# Designing a Minibinder Against an Epimerase/Dehydratase

Our target is an NAD-dependent epimerase/dehydratase from Segatella copri, or possibly one domain of it.

Target sequence: MLVSFGSYFEIGENSENRSFSENDLLLSMRRVPNAYCISKRLLSRYFSSVSDKASFLHFILPTIYSEYEDQNRLIPYMLRAIKNGEKLSFTSGEQVRQYLYVDEVPKIIEEAIDRHIPSGIYNIEGNETLSVKQIVCKLLEAYGIQPDVGMFGTAQRQDEGMKILRLDGSKLNSLIDHYCNHTILSVLGKYESFIRQT

The binder is a 75-residue minibinder.

Starting design: RREYRERRDDRRNYRYIVITSRSDGVTTRVYAFIFRLDGGLYLLVRVERSSDDDDDIVAVSAFVSDDDDFFFFSS

Here is the predicted structure of the unmutated complex.
Amino acid sequence: MLVSFGSYFEIGENSENRSFSENDLLLSMRRVPNAYCISKRLLSRYFSSVSDKASFLHFILPTIYSEYEDQNRLIPYMLRAIKNGEKLSFTSGEQVRQYLYVDEVPKIIEEAIDRHIPSGIYNIEGNETLSVKQIVCKLLEAYGIQPDVGMFGTAQRQDEGMKILRLDGSKLNSLIDHYCNHTILSVLGKYESFIRQT
Amino acid sequence: RREYRERRDDRRNYRYIVITSRSDGVTTRVYAFIFRLDGGLYLLVRVERSSDDDDDIVAVSAFVSDDDDFFFFSS
Repeated sequence: MLVSFGSYFEIGENSENRSFSENDLLLSMRRVPNAYCISKRLLSRYFSSVSDKASFLHFILPTIYSEYEDQNRLIPYMLRAIKNGEKLSFTSGEQVRQYLYVDEVPKIIEEAIDRHIPSGIYNIEGNETLSVKQIVCKLLEAYGIQPDVGMFGTAQRQDEGMKILRLDGSKLNSLIDHYCNHTILSVLGKYESFIRQT
Repeated sequence: RREYRERRDDRRNYRYIVITSRSDGVTTRVYAFIFRLDGGLYLLVRVERSSDDDDDIVAVSAFVSDDDDFFFFSS
């Protein structure tokens, strides 16, 4: 049996405020932003095409975060800026993503295998669906800083068309009883420890 | 029942998690290696199942670093 991963970026460009099923991702013809996302889409479609011939669990992941992520990503960027008293500048912050802490993934896989779930493709729905603005505000409040409306809309970047990305995990959730123990706020100490050493 | 174990490299380049469970004479172990390589966060998962006489190895690799929200801060 093989375990592999896809990414919900496989859906491609989207501004619809809805969750996407496994079939929605496998059938999407929407544009994807880069070769990494193309390769993940191809891999997921490969597993779909061999579903009757192979034993596999292919998990479509939401946005995974960890203290080991690139220091230019949102959470570590925010924590450094707060620590150093730096001025913060963002786009509108309206992009919505679904978040899951990295440690949840192996726990979910273990339960899926322990329960002998059927071979197939499964969305792993993250436990926090948040806009960038919501994350920024949560982090500022956690450090006793009052959010300022002027922080948003001052940075410029080109919109890649993936405004809202959300997985519907009901297929997997019907087969396992996993409770996510981690949130972005609950793991800030891990990020702080990691930043302190660099 | 599930047992969790974590280990970190002193160089802070990686850590791993081992989840061990036992059910009906079968031991399942999930090894998750979490590491940073310039340009991304990586998760590599390996699954082992063992019964009385044999181990089944379910080998897996994953690559997780694809959210575009972070690019507008990189330059």

Every structure and every binding outcome in this talk came out of a computer; none was measured at the bench.

Let's look at the site. A target helical stretch offered a greasy face, with Val102, Val105, Pro106, Ile109 and Ile113, edged by the acids Asp103, Glu110 and Asp114. Binder strands 2, 3 and 4 covered it, with Ile19, Val30, Ala32, Leu43 and Val45 among the contacts. Nearby, Arg15 of the binder met target Glu67 and Asp103. Binder strand 5 lay near target Phe5, Tyr36 and Leu61, and the binder's tail reached Phe9, Leu74, Phe90 and Arg97.

## 1. Arg2Leu, Ile19Ala, Val30Phe and Asp66Gln

In the starting design, Arg2 formed salt bridges with target Glu110 and Asp114. Ile19 packed against Pro106, Lys107 and Glu110, and Val30 against Pro106 and Glu110. Asp66, in a loop, only grazed Arg73.

This design ranked far lower, so the start remained the best so far. The model could not place the binder with confidence, leaving no new contacts to read. Losing Arg2's positive charge beside two acids probably hurt, but four mutations came together and none can be singled out.

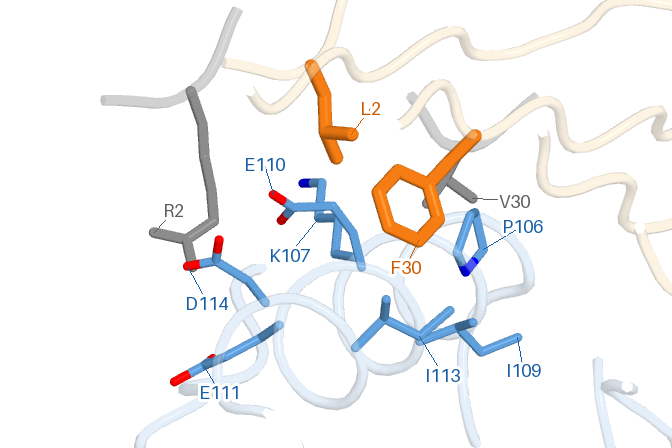
Arg2Leu and Val30Phe near target Pro106, Glu110 and Asp114, with the old side chains gray, the new ones orange and the target's residues blue. The close-ups each come from a single predicted structure, whose polar contacts are dashed; the text goes by what most predictions agree on, which may be fewer bonds.

## 2. Arg15Asn, Val30His, Val58Trp and Ala62Tyr

Arg15, on strand 2, bridged target Glu67 and Asp103, hydrogen-bonded to Tyr101 and packed on Tyr68, with the like charge of Lys190 close by. Val30 sat on Pro106 and Glu110, Val58 brushed Met1, Leu2 and Val3, and Ala62 packed on Phe5.

Again the ranking fell far below the best so far, which stayed the starting design. No trustworthy placement emerged. Asparagine is neutral and cannot replace arginine's salt bridges, a likely part of the trouble, though the other three mutations may share it.

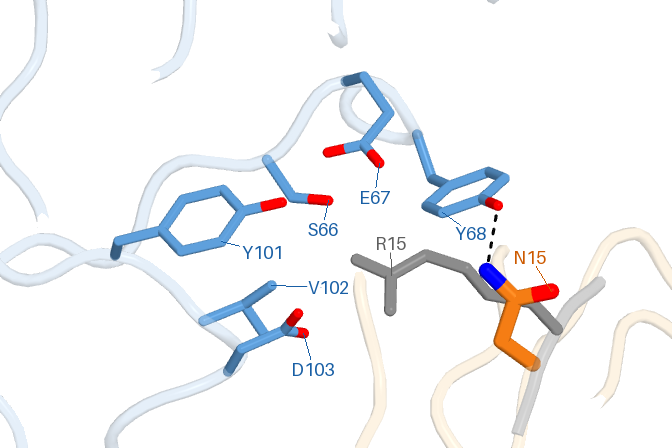
Arg15Asn, shown with target Glu67, Tyr68, Tyr101 and Asp103.

## 3. Asp68Trp and Phe72Leu

Now to the tail. Asp68 packed on target Phe9 and formed a salt bridge with Arg97, but it also lay near the like charge of Glu160. Phe72 lightly touched Thr91 and Arg157.

The design ranked level with the start, which was kept. Trp68 held no steady contact, and Leu72 only grazed Val132. Elsewhere, Arg12 let go of Gln197. Perhaps Asp68's attraction to Arg97 had been partly offset by repulsion from Glu160, so that losing both changed little.

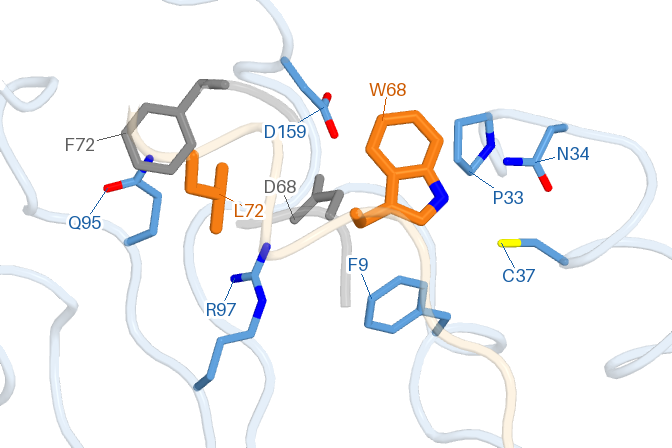
Asp68Trp and Phe72Leu, shown with target Phe9, Gln95 and Arg97.

## 4. Phe63Ile and Asp68Tyr

Here Asp68, with the same contacts as before, was changed to another aromatic. Phe63, on strand 5, had a hydrogen bond from its backbone to target Tyr36.

No real change in predicted binding followed, and the start stayed the best so far. Ile63 kept the backbone bond, which does not rely on the side chain. Tyr68 kept Phe9 but gave up the Arg97 salt bridge, and Arg12 lost its hydrogen bond to Gln197. The same offsetting of charges at position 68 could explain the flat result.

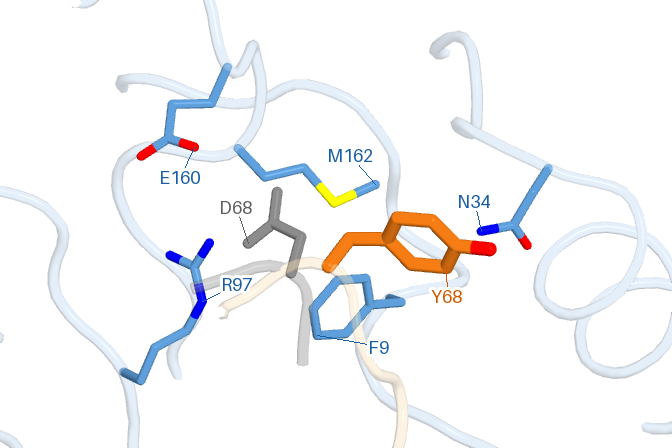
Asp68Tyr, shown with target Phe9, Arg97 and Glu160.

## 5. Arg49Ile, Val58Ala, Phe63Tyr and Asp66Glu

Arg49 grazed target Ile113 and His116, Val58 brushed the first three residues of the target, Phe63 made its backbone bond to Tyr36, and Asp66 touched Arg73 lightly.

The outcome was a tie with the start, which went forward unchanged. Ile49 still brushed Ile113, and Ala58 brushed Met1. Tyr63 had no steady contact, while Glu66 grazed Phe9 and Arg73. Most of these side chains had made only light contacts to begin with, which may be why so little moved.

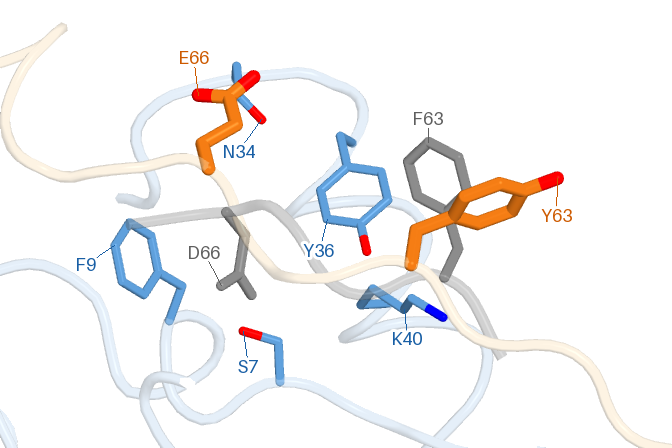
Asp66Glu and Phe63Tyr, shown with target Phe9, Tyr36 and Lys40.

## 6. Ile17Tyr and Ala59Ser

Ile17, on strand 2, packed on target Asp103. Ala59, on strand 5, barely met Val3.

This one also ranked about even with the start, and neither mutation was carried forward. The binder shifted in its predicted pose. Tyr17 moved onto Pro106, and Ser59 packed on Leu2 and Val3 and hydrogen-bonded to Val3's backbone. Ser61 gained a similar bond and Phe63 met Phe5, but Arg2 lost its packing on Glu110 and Arg12 left Gln197. Gains and losses may simply have cancelled.

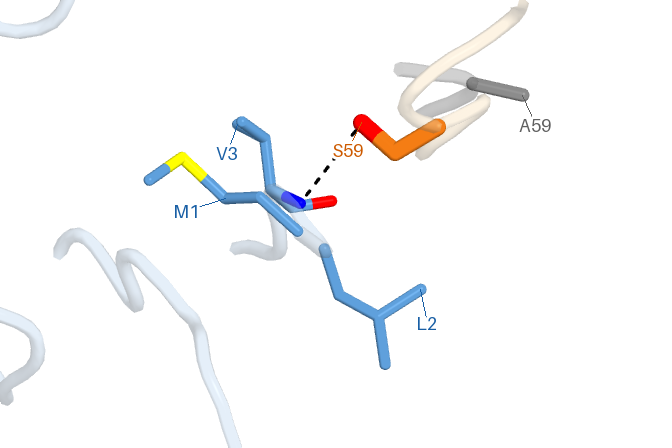
Ala59Ser, shown with target Met1, Leu2 and Val3.

## 7. Arg15Lys and Val60Ile

Back to Arg15, with its salt bridges to target Glu67 and Asp103. This time the replacement was also positively charged. Val60 grazed Leu2, Val3 and Phe5.

Predicted binding held steady, and the start remained the best so far. Lys15 reproduced the listed contacts of Arg15: both salt bridges, the hydrogen bond to Tyr101 and the packing on Tyr68. Ile60 still only grazed Val3 and Phe5. Keeping the positive charge probably preserved the pairing with the acids.

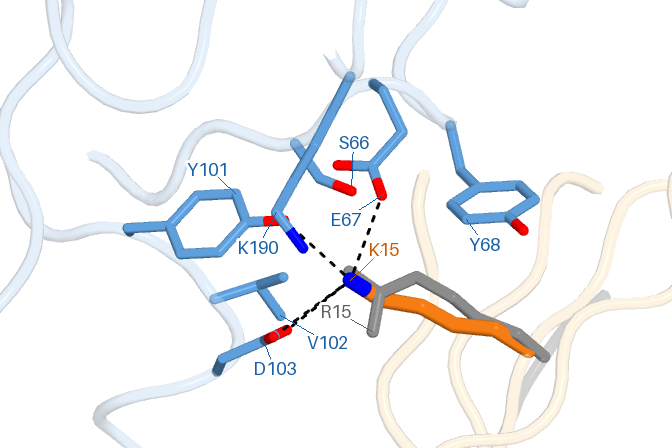
Arg15Lys, shown with target Glu67, Tyr101, Asp103 and Lys190.

## 8. Gly39Tyr, Val47Tyr, Ser65Leu and Asp66Met

Gly39 brushed target Asp70. Val47, on strand 4, packed on Ile113. Ser65 touched Tyr36 and Arg73 lightly, and Asp66 touched Arg73.

The mutations were predicted to weaken binding, so the start was retained. Yet contacts increased: Tyr39 packed on Asp70, Tyr47 added Met1 and Val3, Leu65 packed on Tyr36, and Met66 reached Glu69 and Arg73. Arg36 lost its hydrogen bond to Tyr68's backbone and its packing on Phe194. The contacts alone do not explain the lower rank.

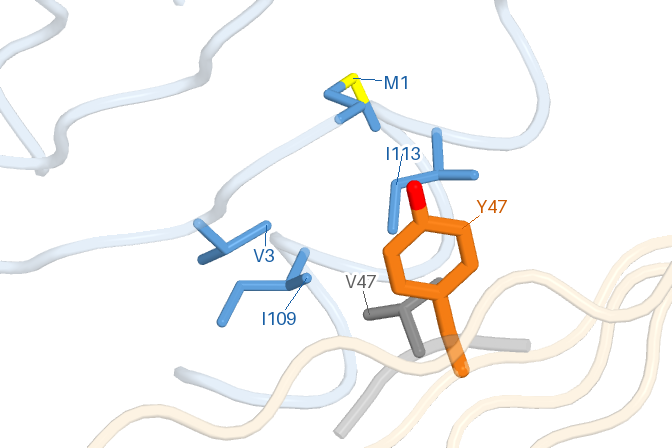
Val47Tyr, shown with target Met1, Val3, Ile109 and Ile113.

## 9. Arg15Gln, Leu41Ile, Val58Ile and Ala59Leu

Arg15 still held Glu67 and Asp103 on the target. Leu41 packed along Ile64 to Glu69, while Val58 and Ala59 lay lightly near Val3.

The design ranked far lower, and the start stayed in place. Gln15 kept only its packing on Tyr68. Ile41 lost Ile64 and Tyr68, and Leu59 packed on Val3. Arg8 picked up a salt bridge with Asp103, but Glu67 was left without one. Glutamine's lack of charge is a plausible contributor, with three other mutations in the mix.

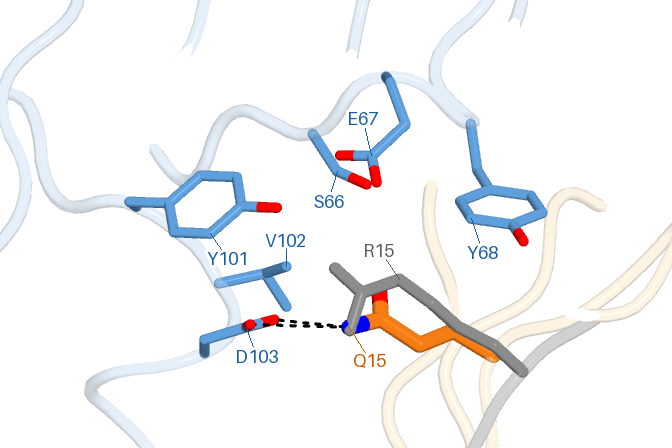
Arg15Gln, shown with target Glu67, Tyr68, Tyr101 and Asp103.

## 10. Ala32Asp and Val58Ile

Ala32, on strand 3, packed on target Pro106. Val58 brushed Met1, Leu2 and Val3.

A steep drop in rank followed, and the start was kept. The model gave no dependable pose. Putting a charged aspartate against nonpolar Pro106 was probably unfavorable, though Val58Ile was present too and its share is unknown.

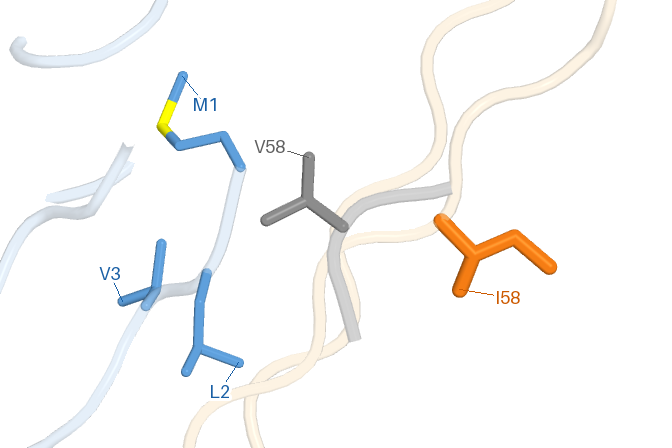
Val58Ile, with the variant laid onto the earlier design's pose, near target Met1, Leu2 and Val3.

## 11. Phe63Tyr and Phe70Gln

Phe63 had its backbone hydrogen bond to target Tyr36, and Phe70, in the tail, had no steady contact.

This design ranked higher and became the best so far, carrying both mutations forward. Tyr63 packed on Phe5, Leu61 and Ile64, and Gln70 grazed Asn72. Val64 took up a backbone bond to Tyr36, and Ser61 hydrogen-bonded to Val3's backbone. Tyrosine's aromatic ring suits that nonpolar patch, a likely help, but Phe63Tyr had made no such contacts in design 5, and Phe70Gln came along here.

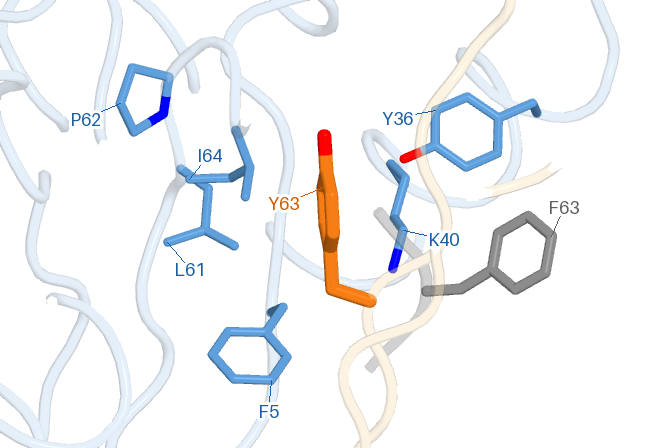
Phe63Tyr, shown with target Phe5, Tyr36, Leu61 and Ile64.

## 12. Tyr14Ile and Phe71Arg

Working now from design 11, Tyr14 made a backbone hydrogen bond to target Tyr68, and Phe71 grazed Thr91, Gln158 and Glu160.

The ranking barely moved, so design 11 remained the best so far. Ile14 kept the backbone bond, and Arg71 found no steady partner. Asp10 gained a hydrogen bond to Tyr68, while Arg36 lost its own to that residue's backbone. Position 14 probably tolerated the swap because its listed contact came from the backbone.

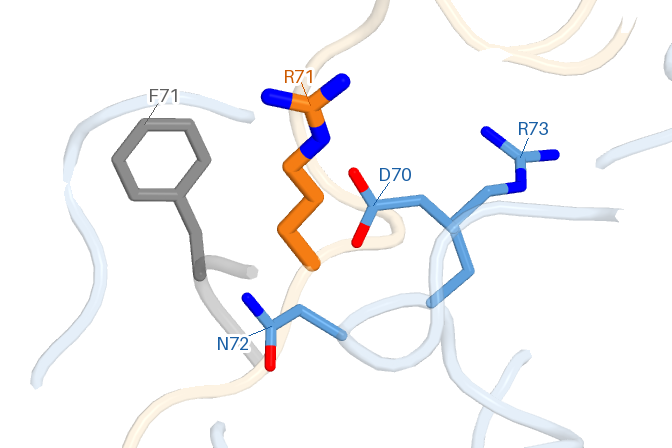
Phe71Arg, with the old binder laid onto the new pose, near target Asp70, Asn72 and Arg73.

## 13. Phe71Arg and Phe72Tyr

Phe71Arg returned with a new partner. In design 11, Phe72 paired backbone to backbone with target Thr91 and packed on Gln95, Arg97 and Val132.

Predicted binding was again much the same, and design 11 was kept. Tyr72 held the Thr91 pairing, Gln95 and Val132, and exchanged Arg97 for Arg157. Arg71 also packed on Arg157, where two positive charges side by side would be expected to offer little.

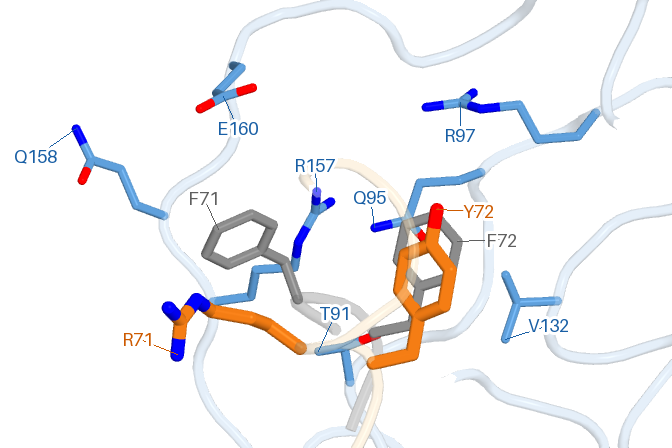
Phe72Tyr and Phe71Arg, shown with target Thr91, Arg97, Val132 and Arg157.

## 14. Asn13Gly, Ile19Val, Ser61Ala and Phe72Tyr

Asn13 grazed target Tyr68. Ile19 packed on Pro106, Lys107 and Glu110. Ser61 hydrogen-bonded to Val3's backbone and packed on Phe5, and Phe72 sat as just described.

The combination was predicted to strengthen binding, and all four mutations entered the best so far. Val19 kept all three contacts of Ile19. Ala61 traded the hydrogen bond for packing on Val3 and Phe5. Tyr72 now hydrogen-bonded to Arg97, and Thr28 packed on Glu110 and Ile113. Tyrosine's polar hydroxyl may have helped beside Arg97, but no single mutation can claim the gain.

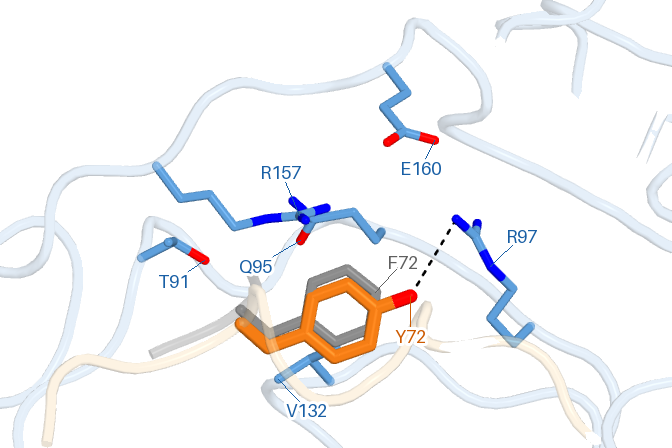
Phe72Tyr, shown with target Thr91, Gln95, Arg97 and Arg157.

## 15. Arg15Lys and Arg36Ala

Starting from design 14, Arg15 again bridged target Glu67 and Asp103. Arg36, on strand 3, hydrogen-bonded to the backbone of Tyr68 and Glu69 and packed on Tyr68 and Phe194.

The pair ranked higher still, and both mutations were carried forward. Lys15 kept the two salt bridges, and Ala36 retained only packing on Glu69. Ile34 and Leu41 lost Tyr68. Meanwhile Arg8 gained a salt bridge with Glu67, opposite charges that may have repaid some of the losses. How the credit divides remains open.

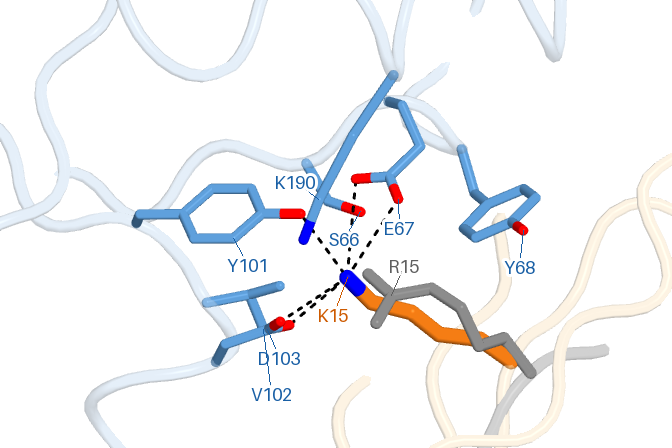
Arg15Lys, shown with target Glu67, Tyr101, Asp103 and Lys190.

## 16. Asp10Met, Ser23Tyr, Val45Met and Arg49Val

In design 15, Asp10 hydrogen-bonded to target Tyr68 and Ser193 and packed on Phe194 and Gln197. Ser23 grazed Asp114, Val45 packed on Phe5 and Ile109, and Arg49 hydrogen-bonded to His116.

The result ranked far lower, leaving design 15 in place. Met10 kept its packing but lost both hydrogen bonds, and Val49 lost the one to His116. Met45 added Pro106, and Tyr23 still only grazed Asp114. Nonpolar side chains cannot replace those polar contacts, a probable cost, though the four effects cannot be separated.

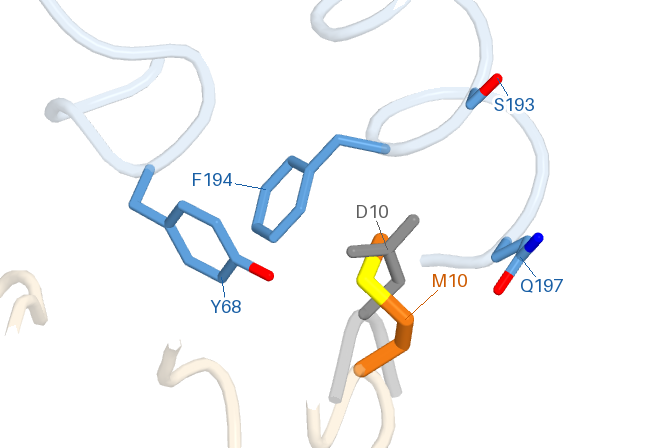
Asp10Met, shown with target Tyr68, Ser193, Phe194 and Gln197.

## The final design

Design 15 finished as the overall best, ranked far above the start, with a confidently predicted interface. It carried Asn13Gly, Arg15Lys, Ile19Val, Arg36Ala, Ser61Ala, Phe63Tyr, Phe70Gln and Phe72Tyr.

Final design: RREYRERRDDRRGYKYIVVTSRSDGVTTRVYAFIFALDGGLYLLVRVERSSDDDDDIVAVAAYVSDDDDQFYFSS

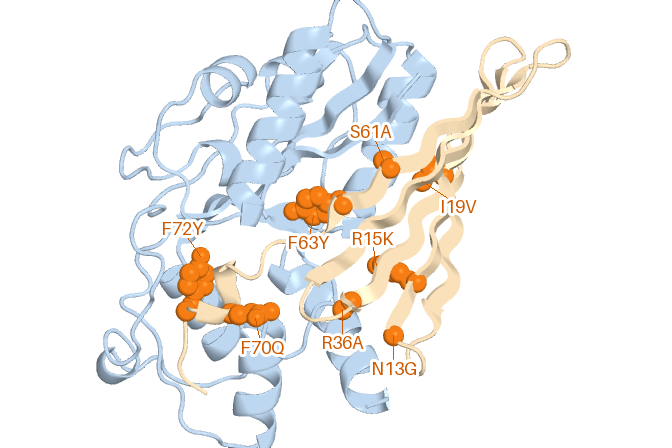
The whole final complex, with the target pale blue, the binder pale orange and the side chains that differ from the start as orange spheres.

## What this target wants from a binder

The predictions favor a positive side chain at binder position 15, facing target Glu67 and Asp103. Lysine served as well as arginine, while both neutral replacements came in designs that fell far. Arg2, beside Glu110 and Asp114, looks worth keeping for the same reason, on thinner evidence.

Against Pro106 and its neighbors, they favor modest nonpolar side chains: valine at 19 and 30, alanine at 32. Phenylalanine or histidine at 30, and aspartate at 32, all appeared in designs that fell far, always in company. Near the target's first strand, valine at 58 and a small residue at 59 are the cautious choices.

Tyrosine at 63, by Phe5 and Leu61, and at 72, by Arg97, featured in the gains, although each also appeared in a design that merely held level. Asp10 and Arg49 are best left polar, since losing both together accompanied a large drop. Position 68 tolerated aromatics, and Arg36 proved dispensable when changed alongside Arg15Lys.

What to avoid, then, is neutralizing position 15, placing charge against Pro106, or judging a mutation by contact count alone: design 8 gained contacts and still ranked lower.